# Antibody mutations against a Myxococcota DUF2288 domain-containing protein

Target: MRETLLASMGPIEFSDIRAHLARGAVILVDPSLDLLEVGEAVARDDKARVGTWIEKGLIGKPTLEQIEAWSKIEGPAWTSLVVQPFVLIREGVTSNEPS

Starting antibody, with heavy (H:) and light (L:) chains each numbered sequentially: VH: QVQLQESGAELVRPGASVKLSCKASGYTFTDLIINWVKQRPGQGLEWIGNIFLFFGSINYNQKFKDKATLTVDKSSNTAYIQLSSPTSEDSAVYYCTRYYDDIAYWGQGTTLTVSA VL: DIQLTQSPALMSASPGEKVTMTCSASSSVYGIYWYQQKPRSSPKPWIYLTSKLASGVPARFSGSGSGTSYSLTISSMEAEDAATYYCQQGLNGLWTFGGGTKLELK

The two are predicted to dock like this:
Amino acid sequence: MRETLLASMGPIEFSDIRAHLARGAVILVDPSLDLLEVGEAVARDDKARVGTWIEKGLIGKPTLEQIEAWSKIEGPAWTSLVVQPFVLIREGVTSNEPS
Amino acid sequence: QVQLQESGAELVRPGASVKLSCKASGYTFTDLIINWVKQRPGQGLEWIGNIFLFFGSINYNQKFKDKATLTVDKSSNTAYIQLSSPTSEDSAVYYCTRYYDDIAYWGQGTTLTVSA
Amino acid sequence: DIQLTQSPALMSASPGEKVTMTCSASSSVYGIYWYQQKPRSSPKPWIYLTSKLASGVPARFSGSGSGTSYSLTISSMEAEDAATYYCQQGLNGLWTFGGGTKLELK
């Protein structure tokens, strides 16, 4: 599981996020959280941890104001992680591997 | 293939609570977002609401907030919509939908008739 | 809430004519879905993510648009295309439908 999630992790630009926004699949993850750790908790249906993060506002849906701001940014400015059917998005590009 | 199996047509008296079901099946069984849509005869489509099982949240169109109650039974992979105090305005076809990849697929619809 | 306005509500076309119908959003959306519905049938996925054709949809159909303005085009009308077409947006999982465009064969 962790290996599969890590393989899906990478930089993403708004044009790719847009498709996921259109189907309501985007989960915005606060920069203070480890994206892979969140992805593992979601994939395991860890309701206690995920529920705590939602309650604290550390994960949730992006606001319309945030989406509008994102739409003006060119290039890969976010990191994505796929946990079907959701796409977890964190601001900032994390380079864990060369290329 | 993705399949949605909805409950059969219902004929109810005004005020009698009614509960419609939508069972999801297929190899993409883990899609946990179920949307409900109403269509009255000869009229357009109205979104009722959905359940985002991941967030444990239920979203309603404000128009239906006091009319519809959405629930899910995870063990049977079945979503439900309950309509309180039905009137003739609730006579319609009710659809459930789910995503498969990026496409929302629709069930065949359940016809509800509320007779006076 | 995001409102979708479809235009025209009703139109007709002869075989071979180009057909264009529109869907306008009250604020920016980032993808539009289109459904085809014939009498006594459930809506069928037709175009998704603005411009992608669902499986089995004839190549004469196309979708385009961005921001608040979207369209569905049939390059050459065929009798089987007579139906009602609905647009839909699902931003943040909150759905809105347009009022529909009924396309009749002339």

Nothing here is measured in a lab: the structures and outcomes are all computed predictions.

## Threonine at H:57, leucine at L:95

The first mutant has threonine in place of H:Ser57 and leucine in place of L:Trp95. Neither original makes steady contact with the target, whose residues appear here without a prefix.

The pair is expected to help and becomes the current lead. The replacements make no steady contact either, leaving the gain unexplained.

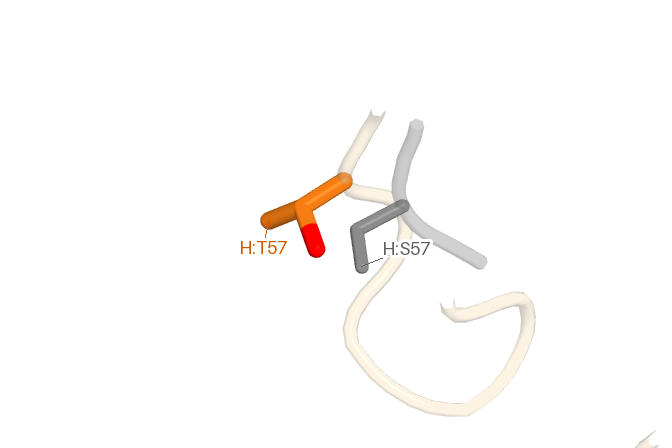
Threonine in place of H:Ser57, with no target residue close enough to draw; close-ups show old side chains gray, new ones orange and target residues blue. Dashes in these pictures mark polar contacts in a single prediction; the text counts only contacts that most of the models share.

## Proline at H:32, valine at L:31, aspartate at L:93

Here proline goes in place of H:Leu32, valine in place of L:Gly31 and aspartate in place of L:Gly93. The leucine has no steady partner, while the glycines graze Ala22 and Gly24, respectively.

The prediction comes out about level, so the lead stays. Proline meets Phe86, valine rests on Arg18 and Ala22, and aspartate forms a salt bridge with Lys61. However, L:Asn92 loses its hydrogen bond to the Pro62 backbone, which may offset these additions.

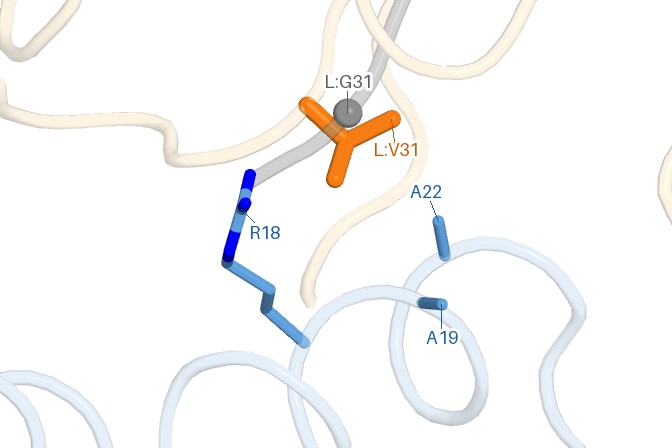
Valine in place of L:Gly31, beside Arg18, Ala19 and Ala22.

## Tyrosine at H:52, tryptophan at H:54

This mutant carries tyrosine in place of H:Phe52, which lies against Lys61, and tryptophan in place of H:Phe54, which fills a hydrophobic patch of Ile27, Val42, Val50, Ile59 and Phe86.

It comes out behind in the prediction. Tyrosine hydrogen-bonds to the Gly24 backbone and touches Phe86, but tryptophan keeps only the valines while picking up Asp45. The larger ring probably fits the patch poorly, though either mutation could be responsible.

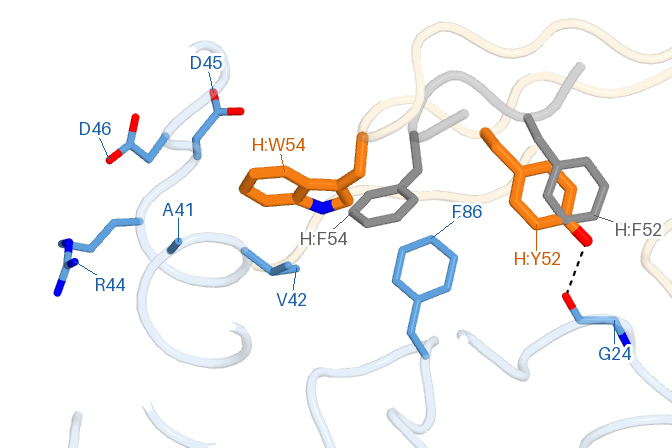
Tryptophan in place of H:Phe54 and tyrosine in place of H:Phe52, with Gly24, Val42, Asp45 and Phe86.

## Asparagine at H:55, phenylalanine at L:49

Asparagine in place of H:Phe55 accompanies phenylalanine in place of L:Leu49. The original ring sits on Gly60 and Lys61, and the leucine on Ala19.

The result is a large predicted loss, with no reliable binding arrangement. A small polar group may be a poor substitute for the ring, or L:49 may be crowded.

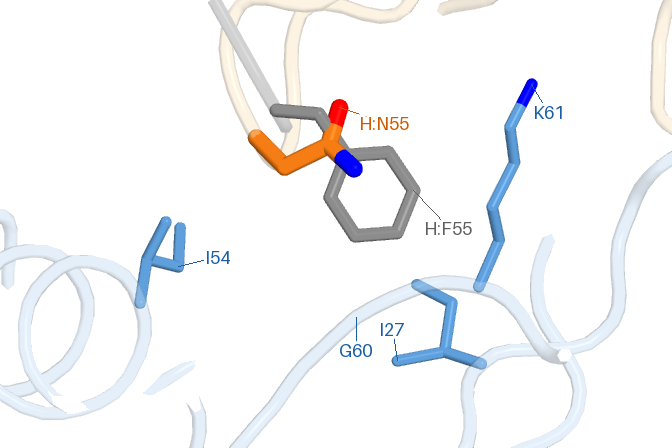
Asparagine in place of H:Phe55, near Ile27, Ile54, Gly60 and Lys61.

## Aspartate at L:31, asparagine at L:33

In CDR-L1, aspartate goes in place of L:Gly31 and asparagine in place of L:Tyr33. Both originals brush Ala22, and the tyrosine also skims Arg23.

These mutations are expected to hurt. Aspartate pairs with Arg18, but asparagine finds no steady partner. The salt bridge may not repay the loss of the ring, since exposed charges are already well satisfied by water.

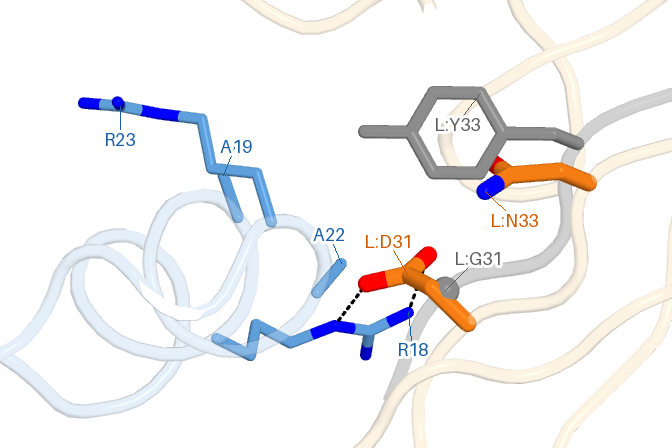
Aspartate in place of L:Gly31 and asparagine in place of L:Tyr33, facing Arg18, Ala22 and Arg23.

## Threonine at L:90, glutamate at L:92

CDR-L3 takes threonine in place of L:Gly90, which lightly contacts Leu21 through Gly24, and glutamate in place of L:Asn92. That asparagine hydrogen-bonds to the Pro62 backbone and shares a main-chain hydrogen bond with Leu21.

This is a predicted loss. Threonine touches Ala22 and glutamate leans on Pro62, but both hydrogen bonds disappear, suggesting that the bulkier loop sits less snugly.

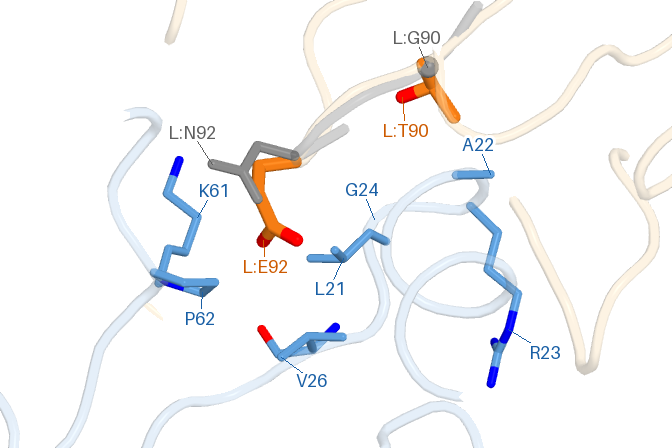
Glutamate in place of L:Asn92 and threonine in place of L:Gly90, near Leu21, Ala22 and Pro62.

## Leucine at H:33, valine at L:31

Next come leucine in place of H:Ile33 and valine in place of L:Gly31. The originals make only glancing contact, with Phe86 and Ala22, respectively.

The mutant comes out far ahead in the prediction and becomes the current lead. Leucine grazes Arg23, while valine covers Arg18 and Ala22. The backbones of L:Tyr30 and L:Asn92 gain hydrogen bonds to Arg18 and Lys61, respectively. Valine plausibly fills a gap, but it also appeared in the level mutant, so it cannot take sole credit.

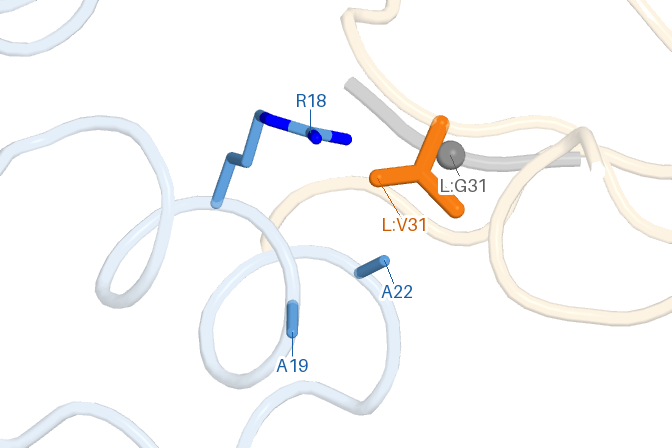
Valine in place of L:Gly31, alongside Arg18, Ala19 and Ala22.

## Leucine at L:30

The only mutation is leucine in place of L:Tyr30. The tyrosine nestles among the helical residues Phe14, Arg18, Ile67 and Ser71, hydrogen-bonding to Glu68 and, through its backbone, to Arg18.

This is expected to hurt badly, and the complex can no longer be modelled with confidence. Leucine is hydrophobic too, so the site probably needs tyrosine's reach, flat face or hydroxyl.

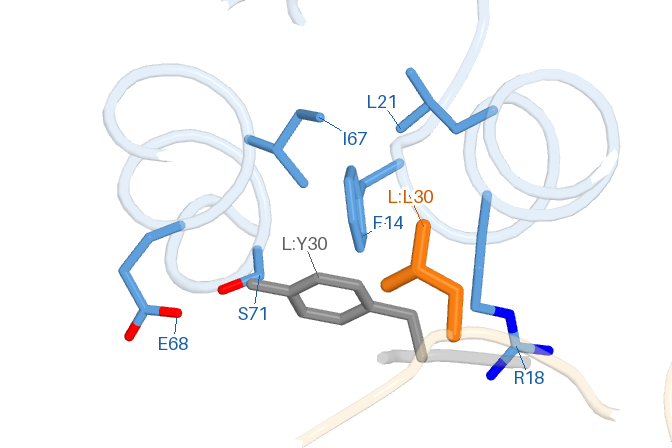
Leucine in place of L:Tyr30, among Phe14, Arg18, Ile67, Glu68 and Ser71.

## Aspartate at H:100

This mutant has aspartate in place of H:Tyr100, a CDR-H3 residue without steady target contact.

A predicted gain makes it the current lead. Aspartate has no steady partner either, so any effect is presumably indirect, perhaps through loop shape or overall charge.

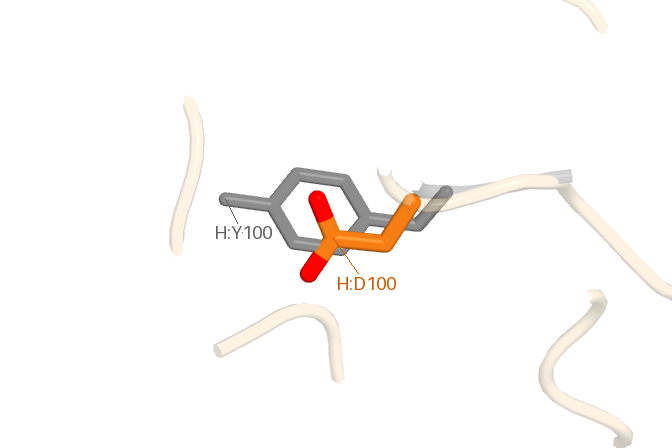
Aspartate in place of H:Tyr100, with no target residue near enough to draw.

## Asparagine at H:30, proline at H:32, aspartate at L:93

Asparagine in place of H:Thr30 joins proline in place of H:Leu32 and aspartate in place of L:Gly93. The threonine skims Val42, Ala43 and Gln84 through Phe86. The leucine lacks steady contacts, and the glycine brushes Leu21 and Gly24.

The combination falls far behind in the prediction. Proline reaches Gly24, Ala25 and Pro85, and aspartate pairs with Lys61, but asparagine only grazes Pro85. L:Tyr30 trades its Glu68 hydrogen bond for one to Ser71, and L:Asn92 loses its backbone bonds to Leu21 and Lys61. These scattered changes suggest a shifted fit.

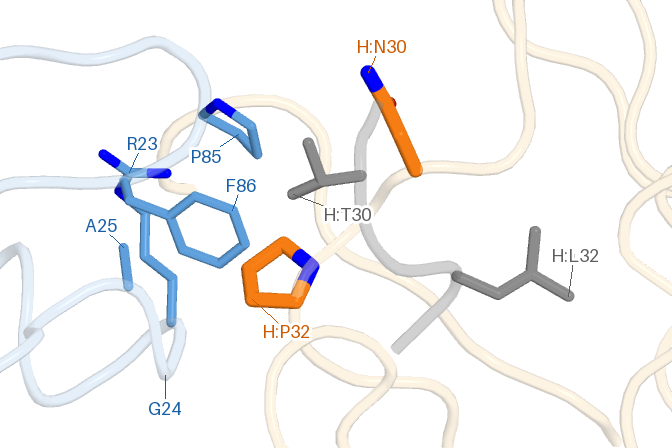
Proline in place of H:Leu32 and asparagine in place of H:Thr30, near Gly24, Ala25 and Pro85, with the old binder overlaid on the new pose.

## Proline at H:32, asparagine at H:52, aspartate at L:93

Proline in place of H:Leu32 and aspartate in place of L:Gly93, both replacing residues with little contact, now come with asparagine in place of H:Phe52. That ring lies against Gly24 and Lys61.

The trio is expected to help and becomes the current lead. Asparagine hydrogen-bonds to the Gly24 backbone, proline sits on Ala25 and Phe86, and aspartate pairs with Lys61. H:Asp31 gains a salt bridge to Arg23, and H:Leu33 settles against Arg23 and Gly24, although some light-chain contacts are lost.

The smaller H:52 may let the heavy chain close around this target loop. Proline and aspartate have now appeared together in level, losing and winning mutants, so context evidently matters.

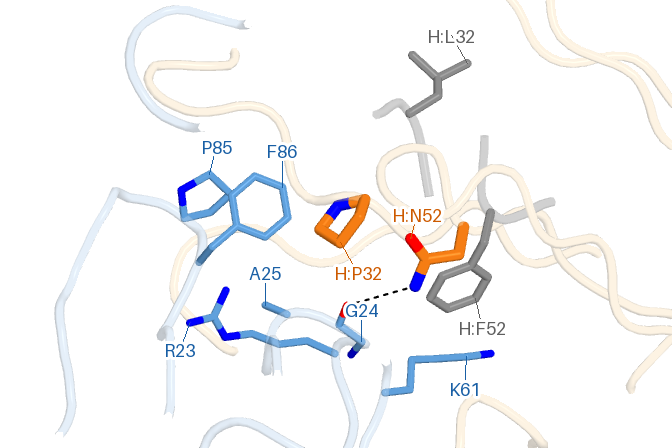
Proline in place of H:Leu32 and asparagine in place of H:Phe52, around Gly24, Ala25, Lys61 and Phe86, with the old binder overlaid on the new pose.

## Lysine at L:92

Here lysine goes in place of L:Asn92, which now rests against Leu64.

The predicted loss is large, leaving no dependable model of the complex. Repulsion from Lys61 is possible, but the glutamate-containing mutant also lost, so a long charged side chain of either sign may fit poorly.

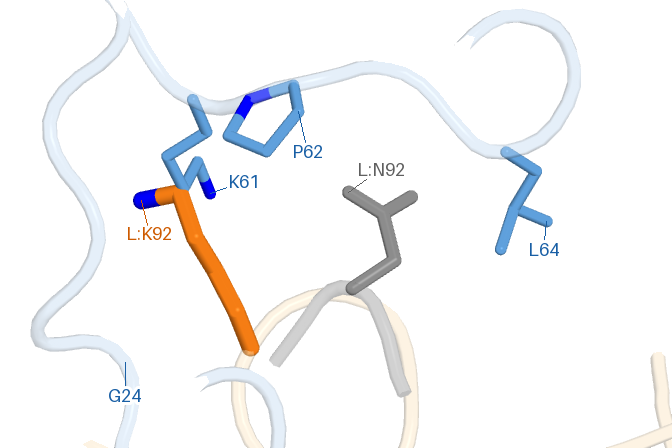
Lysine in place of L:Asn92, overlaid on the earlier pose near Lys61, Pro62 and Leu64.

## Leucine at H:32, serine at H:57

Two starting residues return: leucine in place of H:Pro32, which contacts Ala25 and Phe86, and serine in place of H:Thr57, which brushes Lys61.

The mutant comes out far behind in the prediction. Both positions keep those contacts, and leucine adds Pro85. Yet H:Phe29 leaves Gln84 and Pro85, and H:Asp31 loses its Arg23 salt bridge. Proline's rigidity may hold CDR-H1 in shape, though serine could also contribute to the loss.

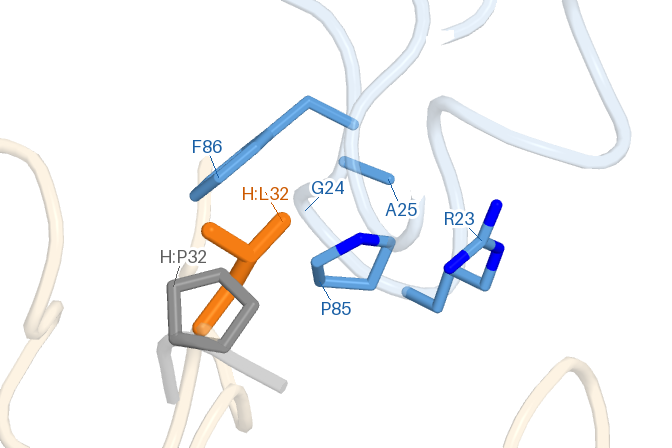
Leucine in place of H:Pro32, beside Ala25, Pro85 and Phe86.

## Valine at H:55

This mutant has valine in place of H:Phe55, whose ring spans Ile27, Ile54, Gly60 and Lys61.

It is expected to hurt severely, and no convincing pose emerges. Valine is nonpolar but probably too short to span the site, consistent with the loss in the mutant carrying asparagine here.

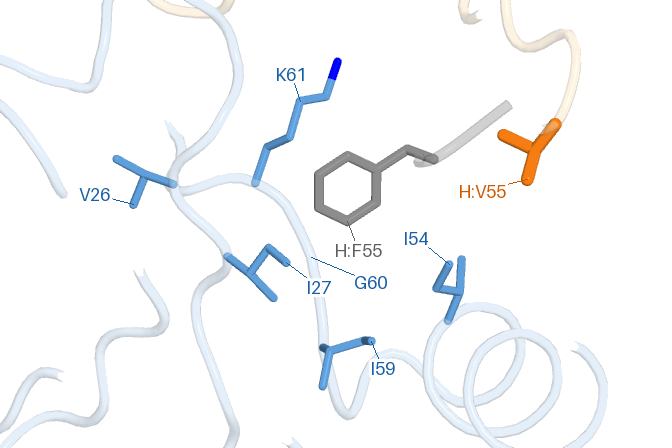
Valine in place of H:Phe55, overlaid on the earlier pose near Ile27, Ile54, Gly60 and Lys61.

## Histidines at H:29 and H:54, isoleucine at L:93

Histidine goes in place of both H:Phe29, which touches Gln84 and Pro85, and H:Phe54, which occupies the hydrophobic patch around Val42. Isoleucine goes in place of L:Asp93, the partner of Lys61.

This is a large predicted loss, with the antibody's placement left uncertain. Two rings become more polar and a charge pair becomes impossible, so the cause cannot be narrowed to one mutation.

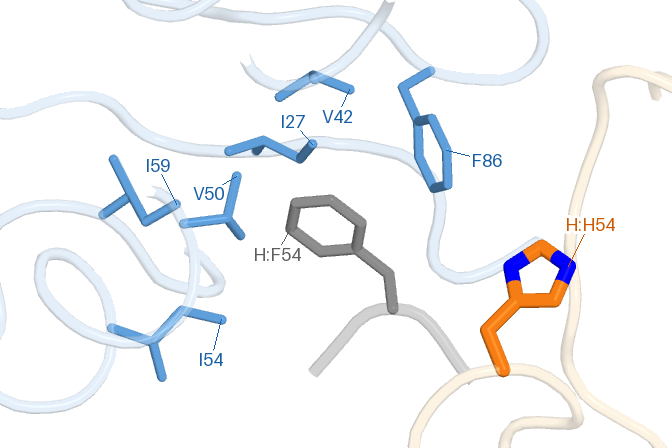
Histidine in place of H:Phe54, overlaid on the earlier pose among Ile27, Val42, Val50, Ile59 and Phe86.

## What the predictions favor

The best design is the lead that introduced H:Asn52. It also carries H:Pro32, H:Leu33, H:Thr57, H:Asp100, L:Val31, L:Asp93 and L:Leu95. It comes out far ahead of the start in the prediction, with a confidently modelled interface.

Final antibody: VH: QVQLQESGAELVRPGASVKLSCKASGYTFTDPLINWVKQRPGQGLEWIGNINLFFGTINYNQKFKDKATLTVDKSSNTAYIQLSSPTSEDSAVYYCTRYDDDIAYWGQGTTLTVSA VL: DIQLTQSPALMSASPGEKVTMTCSASSSVYVIYWYQQKPRSSPKPWIYLTSKLASGVPARFSGSGSGTSYSLTISSMEAEDAATYYCQQGLNDLLTFGGGTKLELK

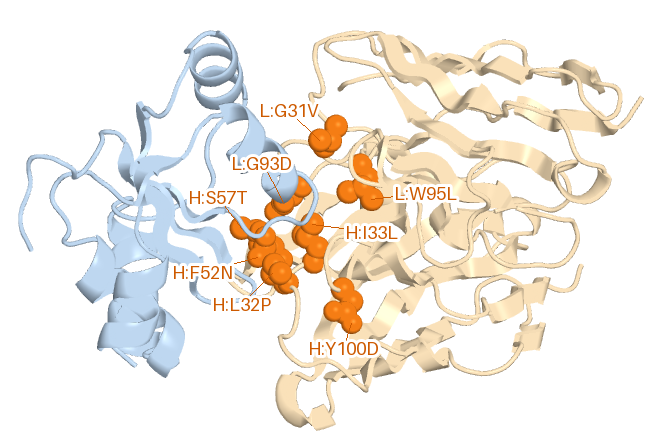
The final complex, with the target pale blue, the antibody pale orange and side chains that differ from the start as orange spheres.

The predictions favor aromatic anchors: phenylalanines at H:54 and H:55 on the hydrophobic surface around Ile27, and tyrosine at L:30 between the target's helices. Single mutations support H:55 and L:30 most directly. H:Phe29 on Gln84 and Pro85, and L:Leu91 on Leu21, Leu64 and Ile67, extend the nonpolar contact.

Around the target's Ala22 to Ala25 loop, the favored combination is compact: proline at H:32, leucine at H:33, asparagine at H:52 and valine at L:31. Acidic side chains meet the target's positive charges, with H:Asp31 and H:Asp102 at Arg23 and L:Asp93 at Lys61.

The predictions argue against shrinking the anchors, enlarging H:54 or putting a long charged residue in place of L:Asn92. A new salt bridge is no guarantee of a predicted gain, especially when existing packing or hydrogen bonds are lost with it.